The starting design was an 89-residue helical minibinder that lay against the bacterial addiction module toxin RelE. All structures and binding effects described here were computed, and none was measured in a laboratory.

Target sequence: MERLPRPSRSLVWIGSCRKDYGAFPPAVQEAFGFELFLAQTGQRPPSAKTLKGLSGGTVELIDDFDGDTYRAVYTTRFESVIYVLHAFKKKSKSGIKTPQTDIDLIRKRLKDAEADHANRMKRETPS

Starting design: MSILNLLEKKKNGKLTEEDKKELEKIREFYNESGDPEKHEEYLKENYPEIYEMVLEYKKLVPKNTYGEAAIDFVKNLLKYIDLVMKKAQ

This is the structural model for those sequences.
């Protein structure tokens, strides 16, 4: 049995998020990897921005690299699990706010995360 | 000694002088030029919780060796702790 450090949350990737994240430049993966680790320990990452207009607990990480802006969106709404909902690149001249198509995908994947979490709670109950 | 405990203490304004000395020892070791394997051994012997956290971090980053991931992780962690300490002042 492992040692019992502070409680940490597991990390679950919805849809194509893990593949999309893996296509980021290595430096971006290193920065987001540390920030996702912080989120798993219950800390708020330095680049975190709460996304308005979505249910509470949805957070966007932002990293600028080589003229492009990379974003990773996750939620802390669920007990014990952080769900990564979206990972994408935004060109530096395409505007400041998150495009509506990305917002729509995040909202859809929040529903997928709710379903996944409900299934996990069934499996975590002893019987 | 766990660095995650130091983060929690800092968040609560409870860092002691002993905690600051511990952070300084880690910083000095990781500022040395050295073999990545020596960094792995240091964490494994002195900070086994952090040793295991680097294993989880390594899964998220494109680093091939534990030692390379450990250097990156510890540098980021100390930078984050410094950021939190400055805001508390």
């Amino acid at each position: 049995m492992e040692r019992l450090p502070r409680p940490s949350r597991s990390l679950v990737w919805i849809g194509s998020c893990r593949k999309d994240y893996g296509a980021f430049p290595p430096a971006v993966q290193e920065a987001f990897g540390f920030e996702l680790f912080l989120a798993q320990t219950g800390q708020r990452p330095p680049s975190a921005k709460t996304l308005k207009g979505l249910s509470g607990g949805t957070v966007e990480l932002i990293d600028d690299f080589d003229g492009d802006t990379y974003r990773a969106v996750y939620t802390t709404r669920f007990e014990s699990v952080i769900y990564v909902l979206h990972a994408f690149k935004k060109k530096s001249k395409s505007g400041i706010k998150t495009p509506q198509t990305d917002i729509d995908l995040i909202r859809k994947r929040l529903k997928d995360a709710e379903a996944d979490h409900a299934n996990r709670m069934k499996r975590e109950t002893p019987s | 000694m766990s660095i995650l405990n130091l983060l929690e203490k800092k968040k609560n304004g409870k860092l002691t002088e002993e905690d600051k000395k511990e952070l300084e020892k880690i910083r000095e070791f990781y500022n040395e030029s050295g073999d990545p394997e020596k960094h792995e051994e240091y964490l494994k012997e002195n900070y086994p919780e952090i040793y295991e956290m680097v294993l989880e971090y390594k899964k998220l980053v494109p680093k091939n060796t534990y030692g390379e991931a450990a250097i990156d992780f510890v540098k980021n962690l100390l930078k984050y702790i410094d950021l939190v300490m400055k805001k508390a002042q």

The binder's fourth and fifth helices covered a target helix bearing E30, G33, F34 and F37. Binder residues M53, Y57, F73, N76, L77 and Y80 gathered around the two phenylalanines, while the binder's connecting loop passed over target P26, Q29 and E30. This design served as the current lead until a variant outperformed it.

The first step combined L7Y, E8D, L60F and M85E. Of the original residues, only L60 in the fourth helix steadily engaged the target, touching L11 and G33 and hydrogen bonding through its backbone to Y21. The resulting sequence was predicted to bind about as tightly as before and was not kept. F60 preserved those contacts and also reached target W13, L36 and F37, while Y7 grazed target Q43. The site apparently had room for a ring, although the added contact brought no net gain in this combination.

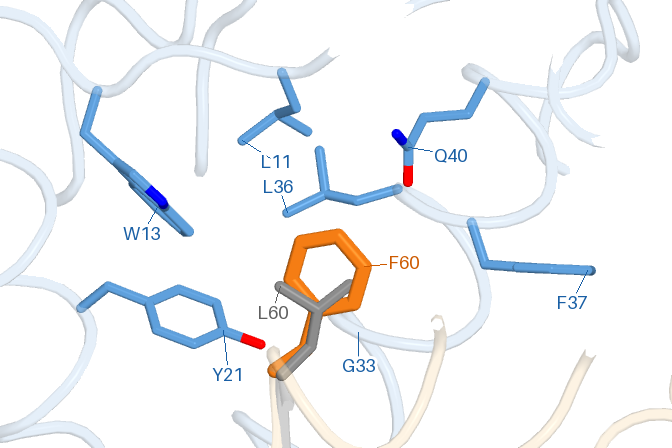
L60F, with the old side chain in gray, the new one in orange, and target residues including L11, W13, L36 and F37 in blue. Here and below, any dashes link polar atoms that lie close in one sampled model; the text goes by what most predictions agree on, which may be fewer bonds.

The next step, Y80G, removed a fifth-helix side chain that rested on target F34, L38 and P46. The prediction was a far worse binder, and it was discarded. The complex could no longer be modelled with confidence. Glycine probably left a hydrophobic patch uncovered, and its flexibility may also have weakened the helix.

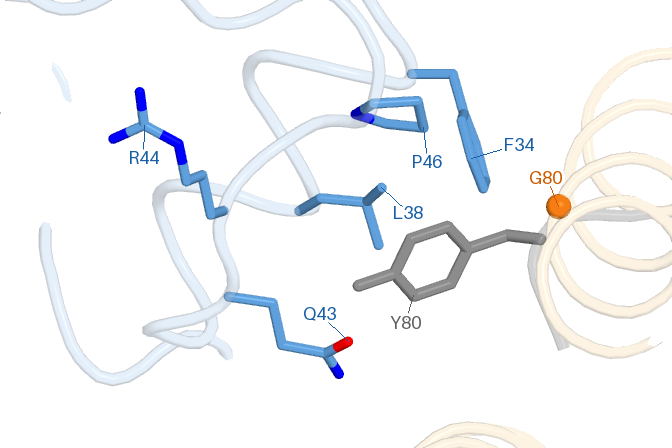
Y80G beside target F34, L38 and P46.

V61E and N76S then altered a loop valine lying against target E30 and a fifth-helix asparagine lying against target F34. The pair seemed to diminish predicted affinity sharply and was dropped. No reliable binding arrangement emerged. Repulsion between the new glutamate and target E30 was a plausible cause, but its effect could not be separated from that of shortening residue 76.

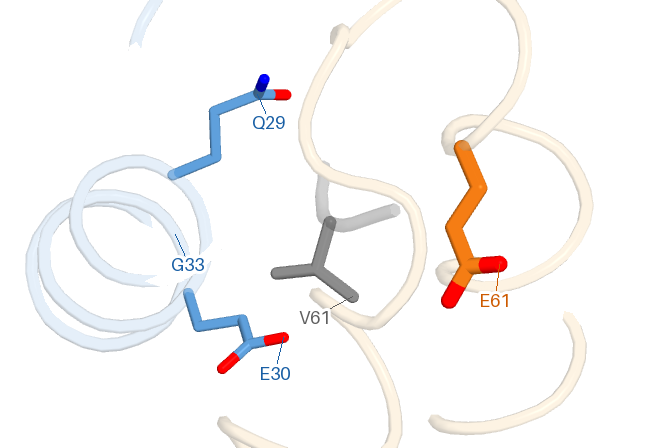
V61E, overlaid on the earlier design's pose, near target Q29, E30 and G33.

E49D and L60D placed two aspartates in the fourth helix. E49 had only brushed target R3 and P5, whereas L60 had contacted target L11, G33 and Y21. With both substitutions made, modelled recognition of the target deteriorated greatly, and the current lead stood. D60 kept the backbone bond to target Y21 and formed a salt bridge with target R18, but lost the leucine's packing; D49 had no lasting partner. A salt bridge may have been poor compensation for putting a charge in a largely nonpolar site, though E49D could also have contributed.

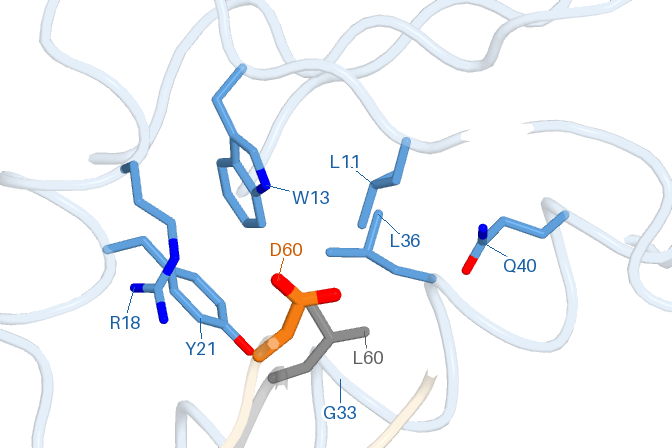
L60D among target L11, R18, Y21 and G33.

E49K, made alone, reversed the charge of the glutamate near target R3 and P5. The calculation marked it as a likely setback, and it was not retained. Yet K49 lay against target E2 and L4 and formed a salt bridge with the former. Binder L60 also gained contact with target L36 and F37, and binder T65 with target E30. These added contacts did not explain the decline.

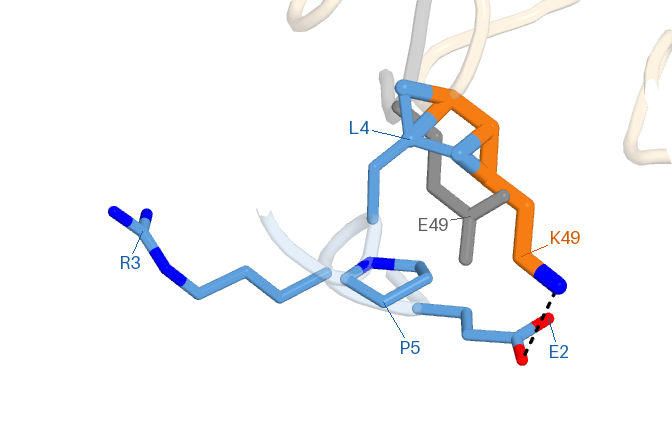
E49K beside target E2, R3, L4 and P5.

N76F exchanged the asparagine on target F34 for an aromatic residue. The sequence containing it was predicted to bind more tightly and became the current lead. F76 still touched target F34 and extended across E30 and A31 of the same helix, while binder K11 gained a hydrogen bond to target Q43. A broad nonpolar ring probably covered this surface better than a small polar amide had.

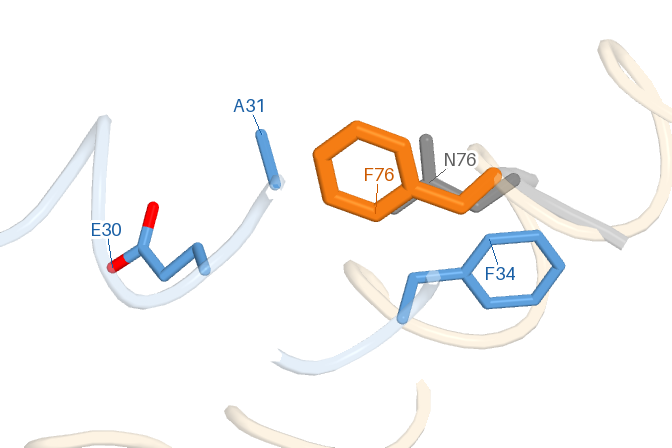
N76F against target E30, A31 and F34.

The following step brought together E49K, E56A, Y57F and D72E. In the current lead, E49 touched target P5, E56 touched target F37, and D72 sat near the like charge of target E30. Y57 lay across target E30, G33 and F34 and hydrogen bonded to the E30 backbone. The variant was computed to be a much poorer binder and was set aside. Its position on the target was uncertain. Losing the tyrosine hydroxyl may have mattered, but E49K had already been unfavorable alone, and the cost could not be apportioned.

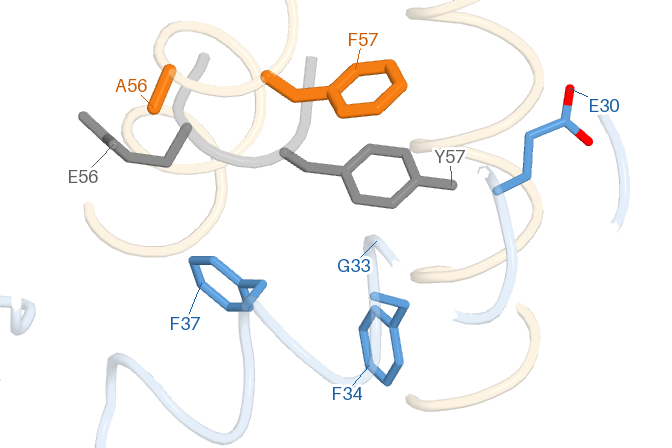
Y57F and E56A, overlaid on the earlier design's pose, with target E30, G33, F34 and F37.

Next came H39F, V61I, N64E and T65S. Among the residues replaced, only V61 had a steady partner, target E30. Together they seemed to enhance predicted affinity, and all four entered the current lead. S65 settled against target E30 and hydrogen bonded to it. I61 lightly touched target Q29 and E30, E64 grazed target P26, and F39 made no lasting contact, while the bond from binder K11 to target Q43 disappeared. A small hydroxyl is a reasonable partner for a glutamate, but no variant isolated its contribution.

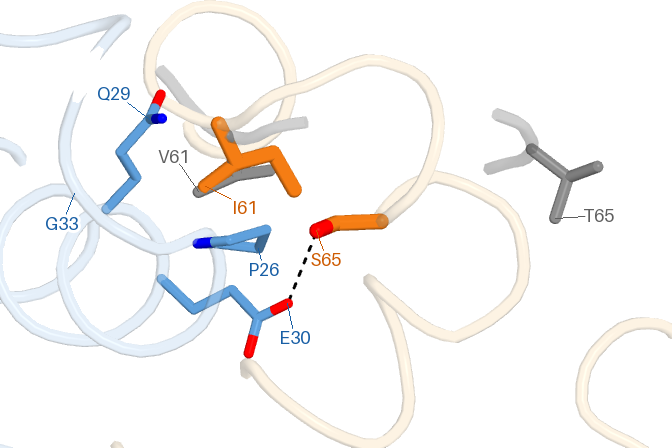
V61I and T65S near target P26, Q29 and E30.

K11Q and L60I changed a lysine that now lacked a steady partner and the leucine that covered target G33, L36 and F37. With these made, recognition was expected to continue essentially unaltered, so neither was adopted. I60 covered the same residues along with target L11 and Y21, but lacked the backbone hydrogen bond; Q11 stayed free of the target. Like the earlier phenylalanine, isoleucine suggested that position 60 tolerated different hydrophobic shapes.

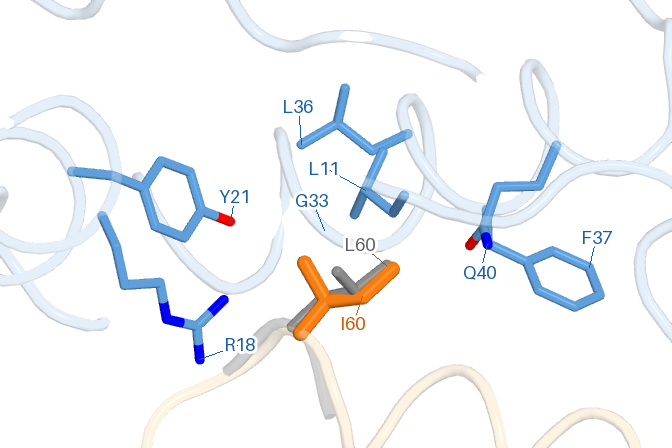
L60I among target L11, Y21, G33, L36 and F37.

K10A shortened a first-helix lysine that had no persistent contact with the target. It was predicted to be a severe setback and was rejected. A10 made no steady contact either, yet the binder adopted a different pose. Local contacts offered no explanation, although an indirect effect on the binder's own structure was possible.

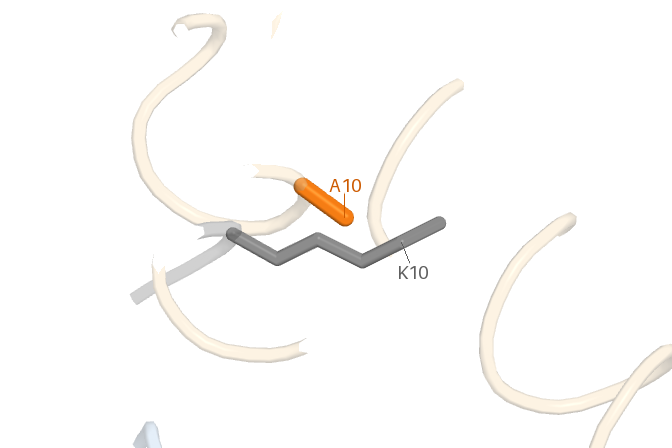
K10A, with the old binder overlaid on the new pose and no target residue close enough to draw.

I26L swapped one hydrophobic isomer for another in the second helix, away from the interface. This sequence was modelled as binding with much the same tightness and was not carried forward. L26 also stayed clear of the target, consistent with a conservative change. The bond from binder K11 to target Q43 returned without evident benefit.

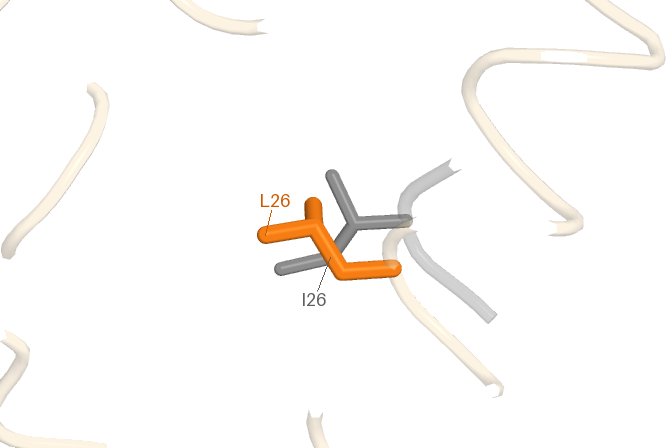
I26L, with no target residue near enough to show.

Another step combined L4F, L7I, N12S and I61V. Binder L4 and L7 rested on target T41 and Q43 respectively, N12 had no regular partner, and I61 skimmed target Q29 and E30. By prediction this was probably a neutral change, and the current lead remained. F4 and I7 kept the same partners, S12 found none, and V61 lay against target E30. These edge positions apparently accepted one nonpolar residue in place of another.

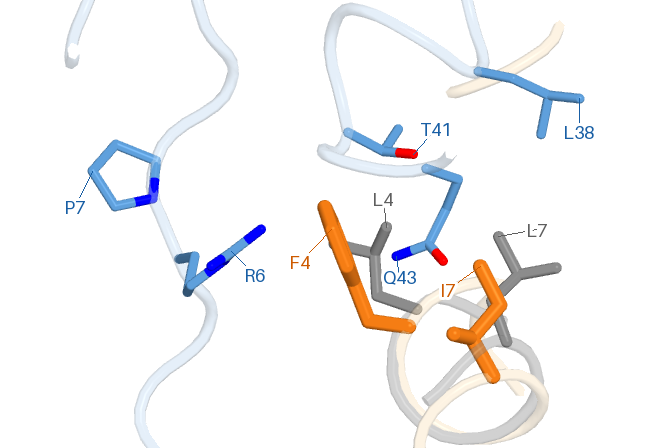
L4F and L7I near target T41 and Q43.

L4Y, M53E, E56K and P62A all altered contacting residues. Binder L4 had touched target T41, M53 and E56 had both met target F37, and P62 had rested on target P26 and Q29. The set appeared to diminish computed affinity greatly and was abandoned. No dependable pose was found. Replacing methionine with a carboxylate beside target F37 was one plausible cause, and loosening the loop by removing its proline was another.

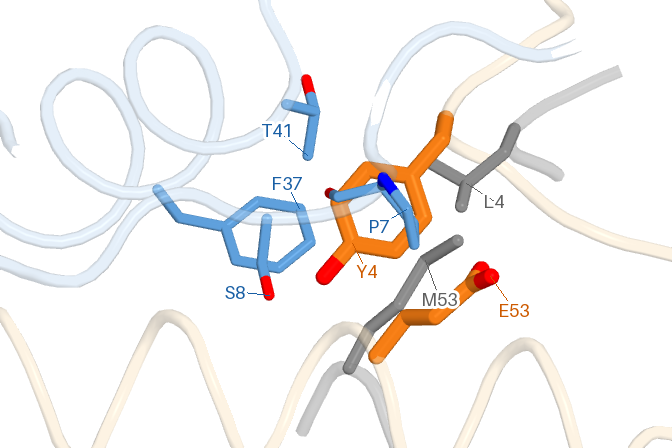
L4Y and M53E, overlaid on the earlier design's pose, with target P7, F37 and T41.

L7I was then paired with Y42R. L7 lay against target Q43, while Y42 in the third helix had no steady target contact. With both made, predicted recognition improved, and the variant became the current lead. I7 only grazed target Q43, R42 had no lasting partner, and binder K11 again hydrogen bonded to target Q43. The contacts did not explain the gain, since both that bond and L7I had appeared in neutral steps. Y42R might have acted indirectly, but it was never tested alone.

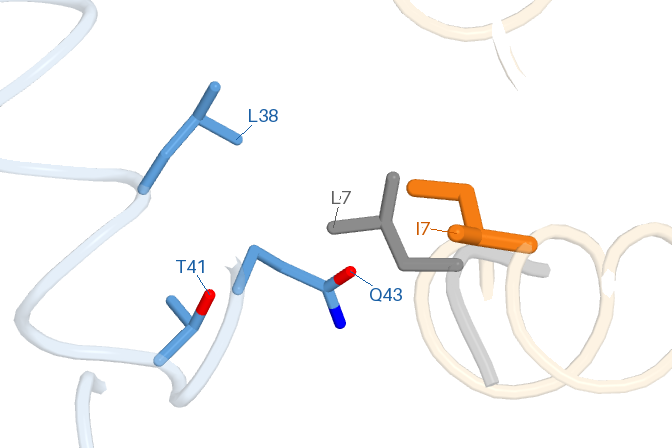
L7I beside target L38, T41 and Q43.

M1N, M53V, I61S and S65R followed. M1 had been free of the target, M53 had touched target F37, I61 had brushed target Q29 and E30, and S65 had hydrogen bonded to that glutamate. The prediction indicated a major setback, and none was kept. The binder could not be placed reliably. Valine may have been too short to reach target F37, or arginine too bulky to replace serine despite its complementary charge.

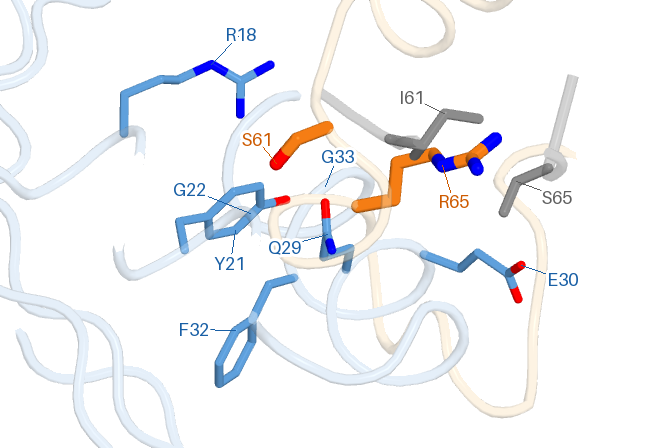
S65R and I61S, overlaid on the earlier design's pose, near target Y21, Q29 and E30.

N5Q and K59E replaced an asparagine with no steady target contact and a lysine whose backbone hydrogen bonded to target R18. The sequence containing them was predicted to bind about equally well and was not adopted. Q5 made no lasting contact, E59 only skimmed target R18, and binder E52 came to rest on target L4. No salt bridge formed with the arginine, which may be why the charge reversal brought no gain.

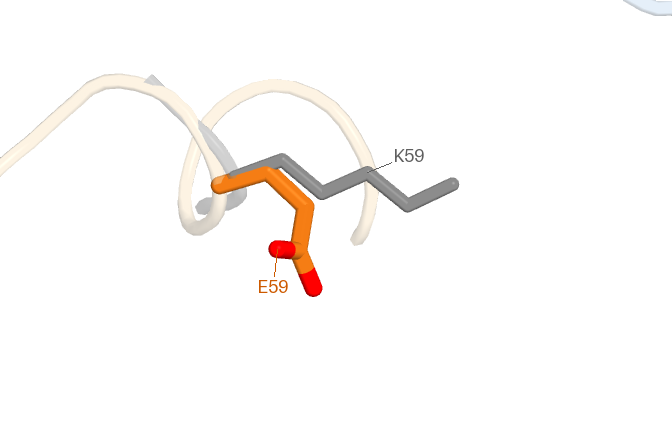
K59E, with no target residue close enough to draw.

The best design overall was therefore the one produced by L7I and Y42R, which also carried H39F, V61I, N64E, T65S and N76F. It was predicted to bind far better than the starting design, and its interface was modelled with confidence.

Final design: MSILNLIEKKKNGKLTEEDKKELEKIREFYNESGDPEKFEERLKENYPEIYEMVLEYKKLIPKESYGEAAIDFVKFLLKYIDLVMKKAQ

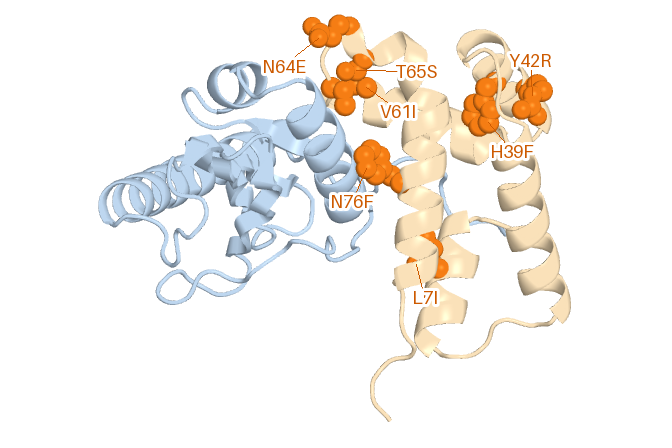
The whole final complex, with the target in pale blue, the binder in pale orange, and side chains that differ from the start as orange spheres.

For this target, the predictions favored hydrophobic coverage of the helix bearing F34 and F37, supplied by binder M53, Y57, L60, F73, F76, L77 and Y80. The clearest evidence supported aromatic side chains at binder positions 76 and 80, each tested alone. Position 60 accepted leucine, isoleucine or phenylalanine. Near target E30, the favored designs had valine or isoleucine at binder position 61, proline at 62, and hydroxyl groups at 57 and 65, although these preferences rested on combined substitutions.

The predictions disfavored glycine at binder position 80, lysine at 49 and alanine at 10. Less certainly, they argued against acidic residues at 53, 60 and 61. New salt bridges did not rescue the variants that formed them, so the safer course was to preserve the nonpolar center of the interface and its neighboring hydrogen bonds.